# Designing a minibinder against a DUF2442 domain-containing protein

The target is a DUF2442 domain-containing protein from Butyribacter.

Target sequence: MFYHVKTVTPKDNFILSVLFTDGVKTEYDIKPLFDKWEVFNDLKTIPGLYQQVKVDAGGFGISWNDNIDLASEELRLNGVICTDNNILKITAAKVVGNYILLLTFSSGEKRIFDATQLTGPAYEPLKDINIFENFKLSHGVITWMDEEIDCAPEYMYKNSYEYTELNISKQKV

Starting binder: QKGRAKPVELNGVMVIRGPSDMDDKQFAKIAAYVAANDLGFDSATAKKLDDNTYEFTLEDEDGETATFEATRKPEQ

A model of the two together, with the target as the first chain:
């Protein structure tokens, strides 16, 4: 999958806040790169340089100058997915079919989760569709049976499908 | 009581991305359920157009219909 950067914000302590065009945010720590790539040390030593970061044309990366840049893939795959609260949460959930949830995450994304992949003894009660459909959101986590069963939002995110939302518009009569 | 359904046009094509190996039955089921629930329709039927593309016909409780295409793509 190819990722496009929408915005980048240089935060204190050399942490980048990166927003992608699909609505995902990551926080990326530059400090490990200071020992890996000598040119990155210029961000520490040249006044104002760190703050001058800009998104490259097409969103394929970010650059501070001609010598110092990071690819969008690096920022996405090696950053930490976050929200304004730094914790990935589920903010809304709806059963859209047998064992299929449409989830809205605190990142702003909607994704499709097929709960039939929840296997093993702990999830056995969910084979009863009535138990599955009687889920609750508790502090950003999907739970069942008064929180006796839950599933981590990070697991649901990693094991879900993204989709392009459709819009309905009516043609003329 | 209810007039004949008027044509409804959906903007765009639904694209579902995820782990490869989603089979045709699972893909069609997921695409239909998401479209029906996200767009407020009650049911959907599917017609396969090619290996990765289905045409869906949606129907609400009033008998209004709409069609859309859904395309299956692997994660990159």
């Amino acid at each position: 999958m190819f990722y496009h950067v929408k915005t980048v914000t240089p935060k204190d302590n050399f942490i980048l806040s990166v927003l992608f065009t699909d609505g995902v945010k990551t926080e990326y720590d530059i400090k490990p790169l200071f020992d890996k790539w000598e040119v990155f040390n210029d961000l520490k030593t040249i006044p104002g340089l760190y703050q001058q970061v800009k998104v490259d044309a097409g969103g394929f990366g970010i650059s501070w100058n001609d010598n110092i840049d990071l690819a969008s893939e690096e920022l996405r795959l090696n950053g930490v997915i976050c929200t304004d609260n730094n914790i990935l949460k589920i903010t809304a959930a709806k059963v859209v079919g047998n064992y299929i949830l449409l989830l809205t995450f605190s990142s702003g994304e909607k994704r499709i989760f097929d709960a039939t992949q929840l296997t093993g003894p702990a999830y056995e009660p969910l084979k009863d569709i009535n138990i599955f459909e009687n889920f609750k959101l508790s502090h950003g986590v999907i739970t069942w049976m008064d929180e006796e069963i839950d599933c981590a939002p990070e697991y649901m995110y990693k094991n879900s499908y993204e989709y392009t939302e459709l819009n309905i518009s009516k043609q003329k009569v | 009581q209810k007039g004949r359904a008027k044509p409804v046009e959906l903007n765009g094509v639904m694209v579902i991305r995820g782990p490869s190996d989603m089979d045709d039955k699972q893909f069609a089921k997921i695409a239909a359920y998401v479209a029906a629930n996200d767009l407020g329709f009650d049911s959907a039927t599917a017609k396969k157009l090619d290996d990765n593309t289905y045409e869906f016909t949606l129907e609400d409780e009033d008998g209004e219909t709409a069609t859309f295409e859904a395309t299956r793509k692997p994660e990159q």

Every structure and binding verdict here comes from a computer prediction of the interface, with nothing measured.

## Round 1: V to I at position 15, Q to R at position 26

With these two binder mutations, interaction with the target is predicted to be strongly favoured, and the variant becomes the baseline.

The starting design has no reliable placement, but this one does. On the binder's first helix, R26 forms a salt bridge with target D114, hydrogen bonds to N98 and lies against I100. On its first strand, I15 hydrogen bonds through its backbone to target T164. Arginine's reach and charge plausibly anchor the helix, though either mutation could be responsible.

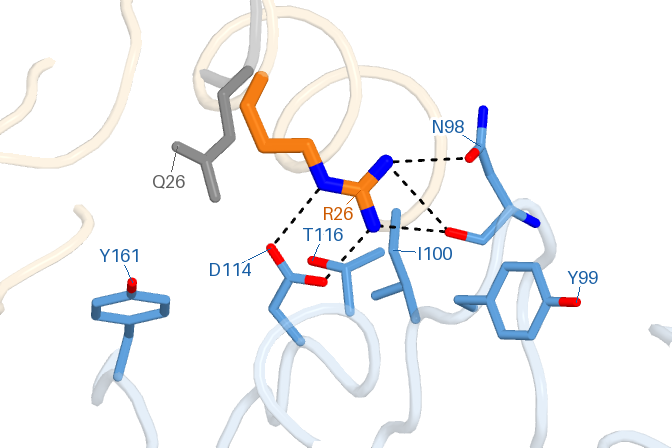
Q to R at position 26 near target N98, I100 and D114, with the old side chain gray, the new one orange and target residues blue. Only one of the repeated predictions is pictured each time, with dashes for its possible hydrogen bonds; the text counts only contacts that most of the models share.

## Round 2: I to K at position 30, D to R at position 60

Relative to the baseline, this pair makes a far poorer predicted binder, and neither mutation stays.

The model can no longer place the binder confidently. Its helix residue I30 had rested on target I100, I112 and D114, a largely greasy patch ill suited to lysine. On its third strand, D60 had paired with target K170, which arginine would likely repel.

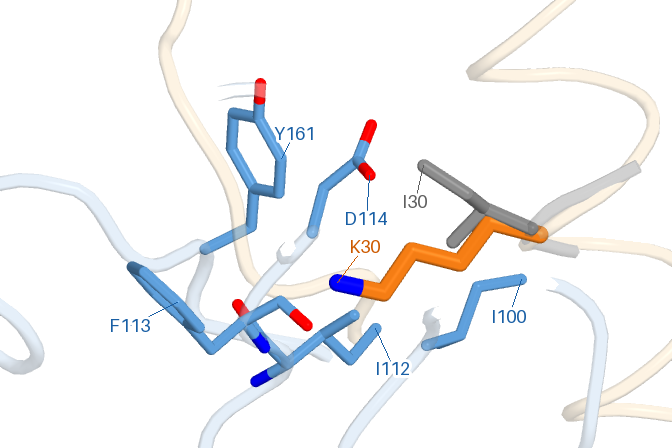
I to K at position 30, overlaid on the earlier pose near target I100, I112 and D114.

## Round 3: V to I at position 13, E to Q at position 64

Predicted binding strength for this variant seems level with the baseline, which stays unchanged.

Binder position 13 hydrogen bonds to target T164 through its backbone, which valine and isoleucine can do equally well. On the fourth strand, E64 had no lasting contact, and Q64 only grazes target K170.

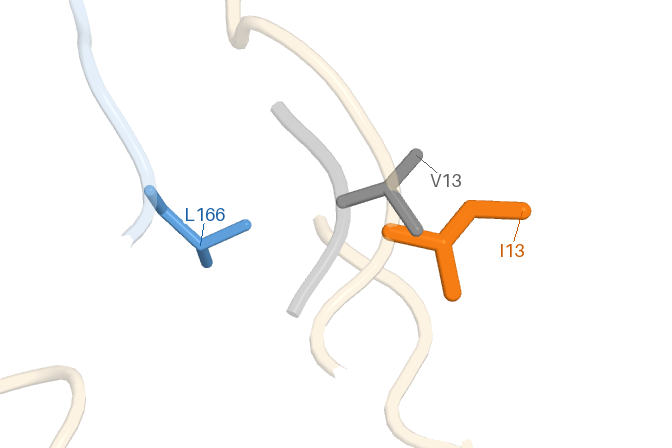
V to I at position 13, beside target L166.

## Round 4: R to Y at position 26, Y to F at position 33, A to E at position 35

Computational scoring places this trio far below the baseline, so it is discarded.

No dependable pose remains. Tyrosine cannot replace the salt bridge from binder R26 to target D114, a likely cost. Further along the helix, position 33 loses a hydroxyl from the ring covering target V96, G97, N98 and I100, and position 35 gains a charge near target L166.

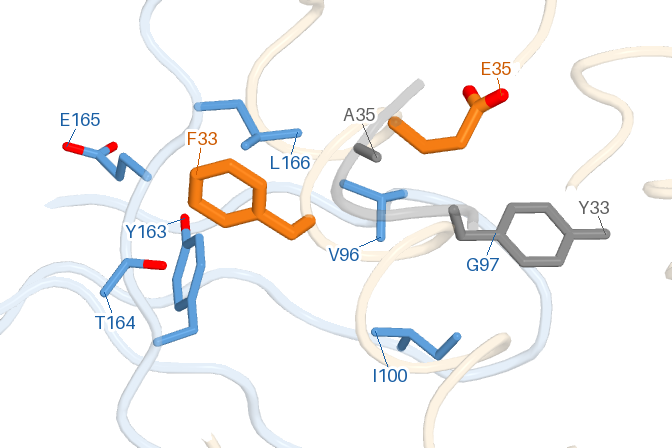
Y to F at position 33 and A to E at position 35, overlaid on the earlier pose near target V96, I100 and L166.

## Round 5: R to N at position 26, V to W at position 34, N to W at position 37

This variant is one to drop, as it is predicted to bind far worse.

Again the pose becomes uncertain. Asparagine is too short and uncharged to mimic binder R26. The tryptophans may also crowd the helix face, where V34 had nestled against target L102, I112 and Y163, and N37 had met K94 and V96.

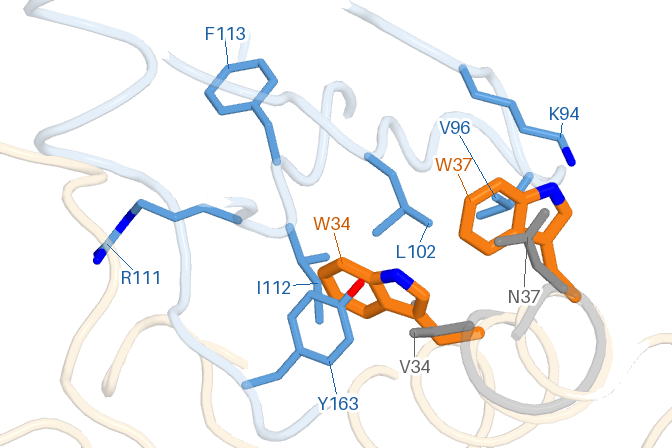
V to W at position 34 and N to W at position 37, overlaid on the earlier pose near target K94, V96, L102 and I112.

## Round 6: G to V at position 18, K to E at position 29

With these mutations, the modelled interaction is favoured, and both enter the baseline.

Binder G18, on the first strand, hardly reached target Y161, whereas valine supplies a hydrophobic surface for that ring. On the helix, K29 only brushed the target, while E29 hydrogen bonds to N98 as R26 gives up one bond to that residue. Binder D38 also gains a salt bridge with target K110. Both mutations could contribute.

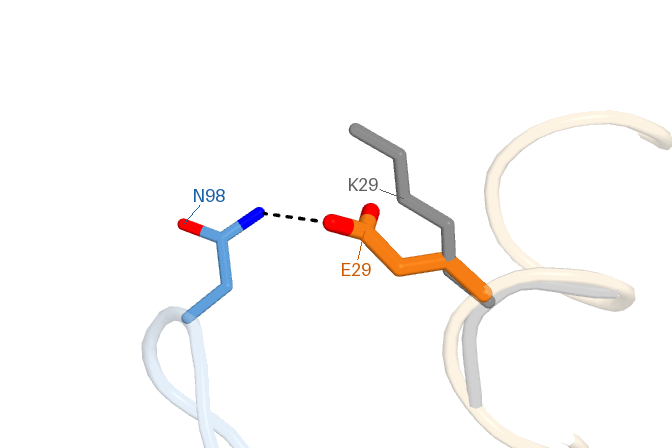
K to E at position 29, beside target N98.

## Round 7: L to V at position 10, V to W at position 34

Compared with the baseline, this pair yields a much poorer predicted binder and is set aside.

The binder loses its settled placement. Its loop residue L10 had leaned on target I168, and V34 on I112 and Y163. Both variants carrying W34 have now fared badly, suggesting too little room for tryptophan, although it never appears alone.

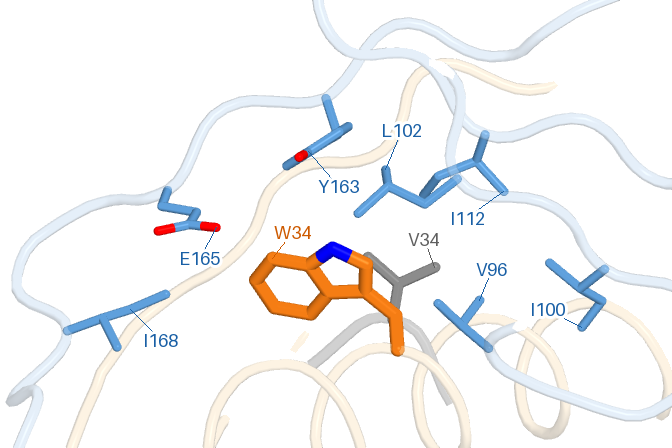
V to W at position 34, near target L102, I112 and Y163.

## Round 8: N to L at position 37, D to Q at position 42

Binding strength for this variant seems far lower in the prediction, so the baseline holds.

Binder L37 still touches target K94 and V96 but cannot keep asparagine's hydrogen bond to K94. Binder I30 and Y33 each lose a contact, so the helix may sit less well. Position 42, on the second strand, has no stable contact either way. These small shifts do not fully explain the drop.

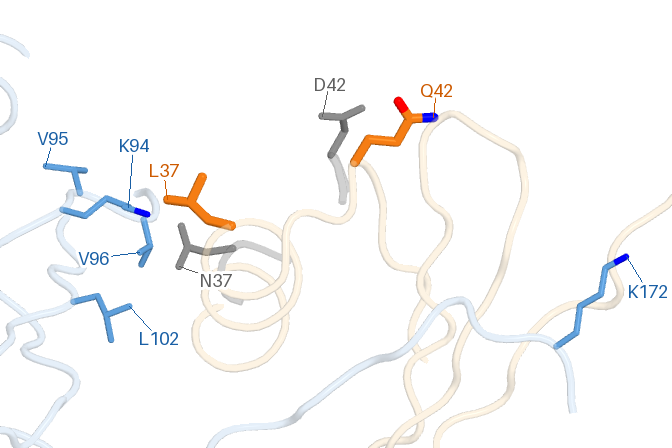
N to L at position 37 and D to Q at position 42, with target K94, V96 and K172.

## Round 9: I to F at position 16, R to K at position 26

Scoring of the modelled complex puts this pair about level with the baseline, and it is not adopted.

Binder F16 covers target I112 and Y163 as isoleucine did, though the pose shifts and the first strand trades some T164 bonds for contacts with E165 and L166. Binder K26 loses N98 and I100 but keeps the salt bridge to target D114. Alongside the tyrosine and asparagine results, this suggests positive charge matters most there.

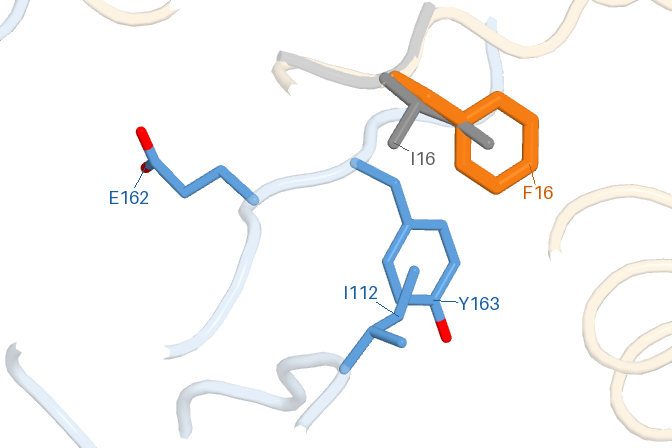
I to F at position 16 near target I112 and Y163, with the old binder overlaid on the new pose.

## Round 10: V to F at position 18, Y to I at position 33

This variant goes, with predicted binding far worse than the baseline's.

Binder I33 reaches target V96 and G97 but, lacking the broad ring, misses N98 and I100. Binder F18 still meets target Y161, yet the pose moves and backbone bonds from V13 and I15 to target T164 disappear. Lost coverage and added bulk are both plausible causes.

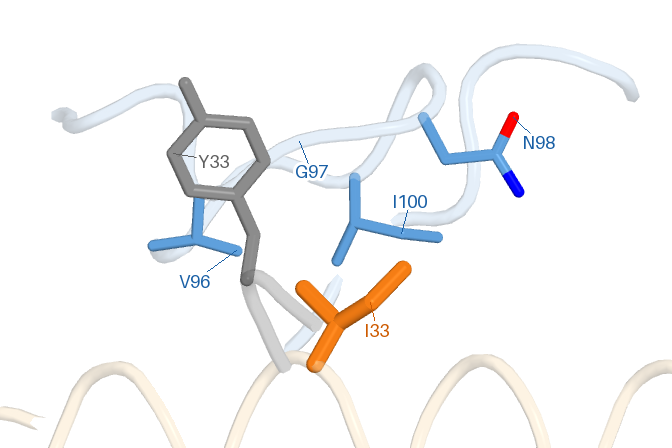
Y to I at position 33, near target V96, G97, N98 and I100.

## Round 11: R to P at position 17, A to Q at position 35

Under these mutations, the predicted interaction is heavily disfavoured, and the baseline stands.

Binder R17 had paired backbone to backbone with target E162. Proline has no amide hydrogen and fits strands poorly, which probably explains why that bond and neighbouring ones to target T164 vanish. Binder Q35 makes closer contact with target L166, evidently without compensating.

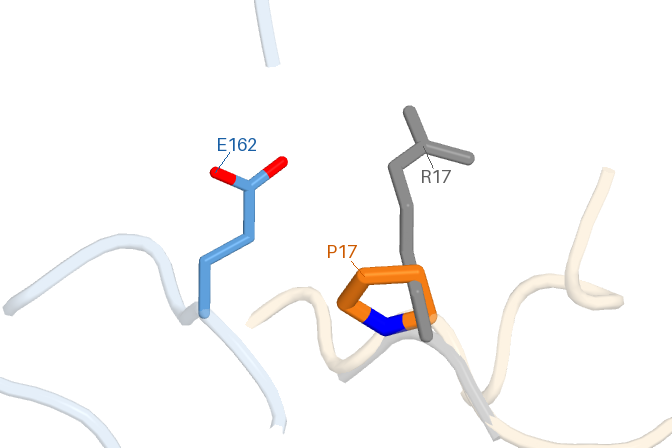
R to P at position 17 beside target E162, with the old binder overlaid on the new pose.

## Round 12: V to L at position 18, E to W at position 64

Against the baseline, this pair gives a far poorer binder in the model and is rejected.

Binder L18 keeps contact with target Y161, but strand bonds to T164 are lost, as they were with F18. Compact, beta-branched valine may hold the strand better. Binder E64 only skimmed target Q171 and V173, and W64 finds no consistent partner.

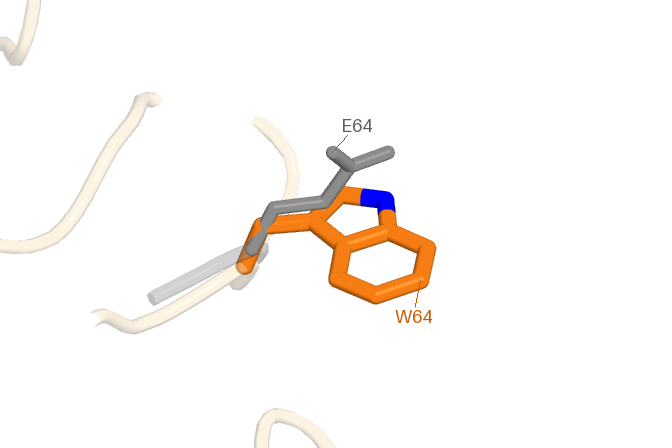
E to W at position 64, with the old binder overlaid on the new pose and no target residue close enough to draw.

## Round 13: L to D at position 10, D to E at position 38

Expected binding strength seems higher for this variant, making it the new baseline.

Binder E38, late in the helix, keeps the hydrogen bond to target Y163 and adds packing through its longer chain, though the K110 salt bridge is absent here. Binder D10 gives up target I168 and merely grazes N167, so hydrophobic contact there looks dispensable. Elsewhere, binder G40 and D60 engage target K170, and T65 pairs with Q171. A better seated target tail may explain the gain.

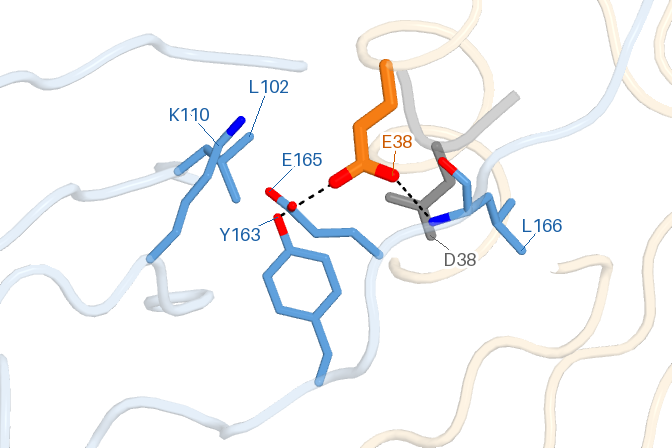
D to E at position 38, near target K110, Y163 and E165.

## Round 14: F to I at position 41, Q to N at position 76

The computed ranking puts this pair well below the baseline, so neither is retained.

Binder F41, in the loop after the helix, had supported target K170. Isoleucine loses that contact, and binder G40 and E64 lose theirs with K170 too, suggesting the ring helps position the lysine. Terminal Q76 only brushed target E73 and L77, so losing those contacts seems less important.

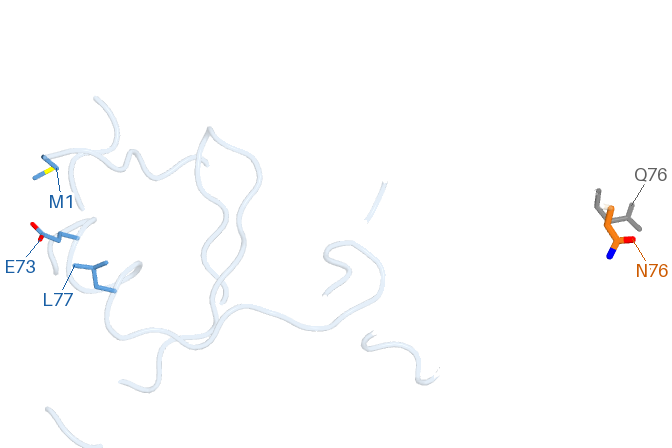
Q to N at position 76, with target M1, E73 and L77.

## Round 15: R to Y at position 17, N to Y at position 37, E to K at position 75

This variant is a keeper, predicted to bind better, and all three mutations join the baseline.

Binder Y17 preserves the backbone bond to target E162 and adds packing against it. Binder Y37 gives up the hydrogen bond to target K94 but spans K94, V96 and L102, a reach leucine lacked, with less bulk than tryptophan. Near the binder's end, E75 hardly touched the target, while K75 bonds to the K158 backbone and rests on Y161, despite nearby positive R111. The credit cannot be divided.

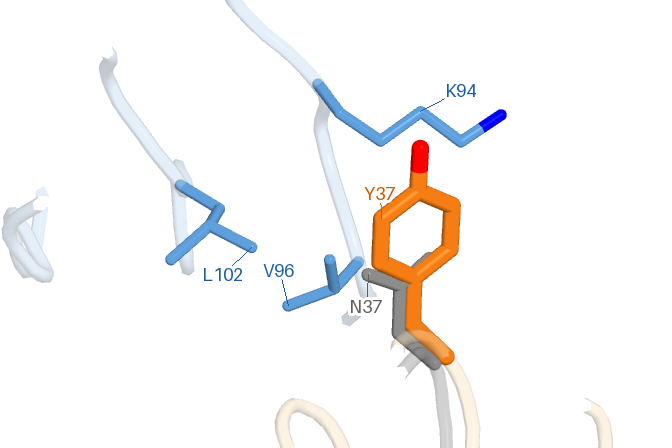
N to Y at position 37, near target K94, V96 and L102.

## Round 16: E to Y at position 38, K to H at position 75

With this pair, interaction is predicted to be strongly disfavoured, leaving the baseline in place.

In the current baseline, binder E38 forms a salt bridge with target K110. Tyrosine keeps the Y163 hydrogen bond and adds L166 packing but forfeits that charge pair. The shorter H75 loses target K158 and Y161, and binder N11 and V13 shed hydrogen bonds. The extra packing apparently cannot cover these losses.

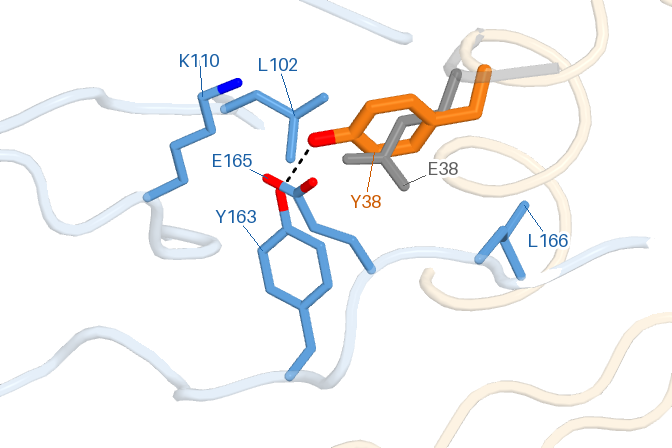
E to Y at position 38, near target L102, K110, Y163 and L166.

## Round 17: Y to F at position 33, E to D at position 64

Relative to the baseline, these mutations make a roughly equivalent predicted binder and are not carried forward.

Binder F33 covers the same target residues as tyrosine, so the ring seems to matter more than the hydroxyl, and round 4's drop probably came from its other mutations. Binder D64 keeps target K172 and adds contacts with K170 and V173, without evident benefit.

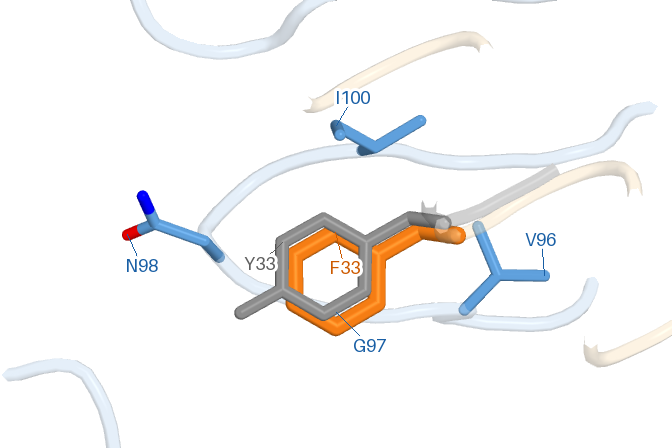
Y to F at position 33, near target V96, G97, N98 and I100.

## What this target wants

The best design comes from round 15 and is predicted to bind far better than the start, with a confidently modelled interface.

Final binder: QKGRAKPVEDNGVMIIYVPSDMDDKRFAEIAAYVAAYELGFDSATAKKLDDNTYEFTLEDEDGETATFEATRKPKQ

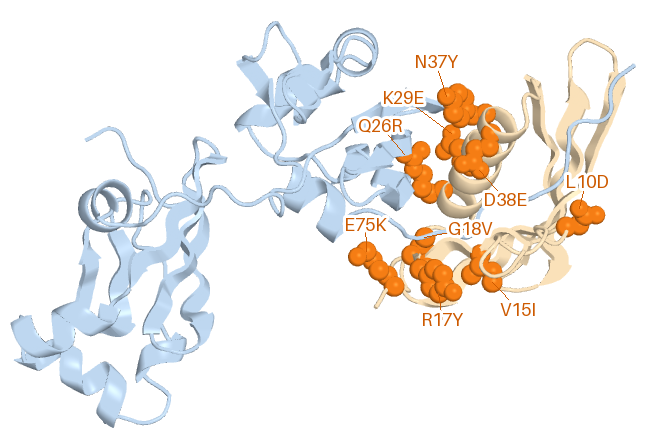
The final complex, with the target pale blue, the binder pale orange and side chains changed from the start as orange spheres.

Along the binder's first strand, the predictions favour backbone pairing with target E162 and T164, a hydrophobic residue at 16 against I112 and Y163, and valine at 18 against Y161.

On the helix, they favour a hydrophobic core of I30, an aromatic ring at 33, compact V34 and Y37, covering target V96, I100, L102 and I112. Polar partners surround it: arginine or lysine at 26 for target D114, glutamate at 29 for N98, and glutamate at 38 for K110 and Y163. Beyond the helix, binder F41 and D60 hold target K170, while K75 reaches K158 and Y161.

Most mutations came in groups, so individual warnings are inferences. Still, the predictions argue against proline at 17, larger residues at 18, tryptophan at 34, a buried charge at 30, losing the rings at 33 or 41, and removing or reversing the charges at 26, 38 and 60.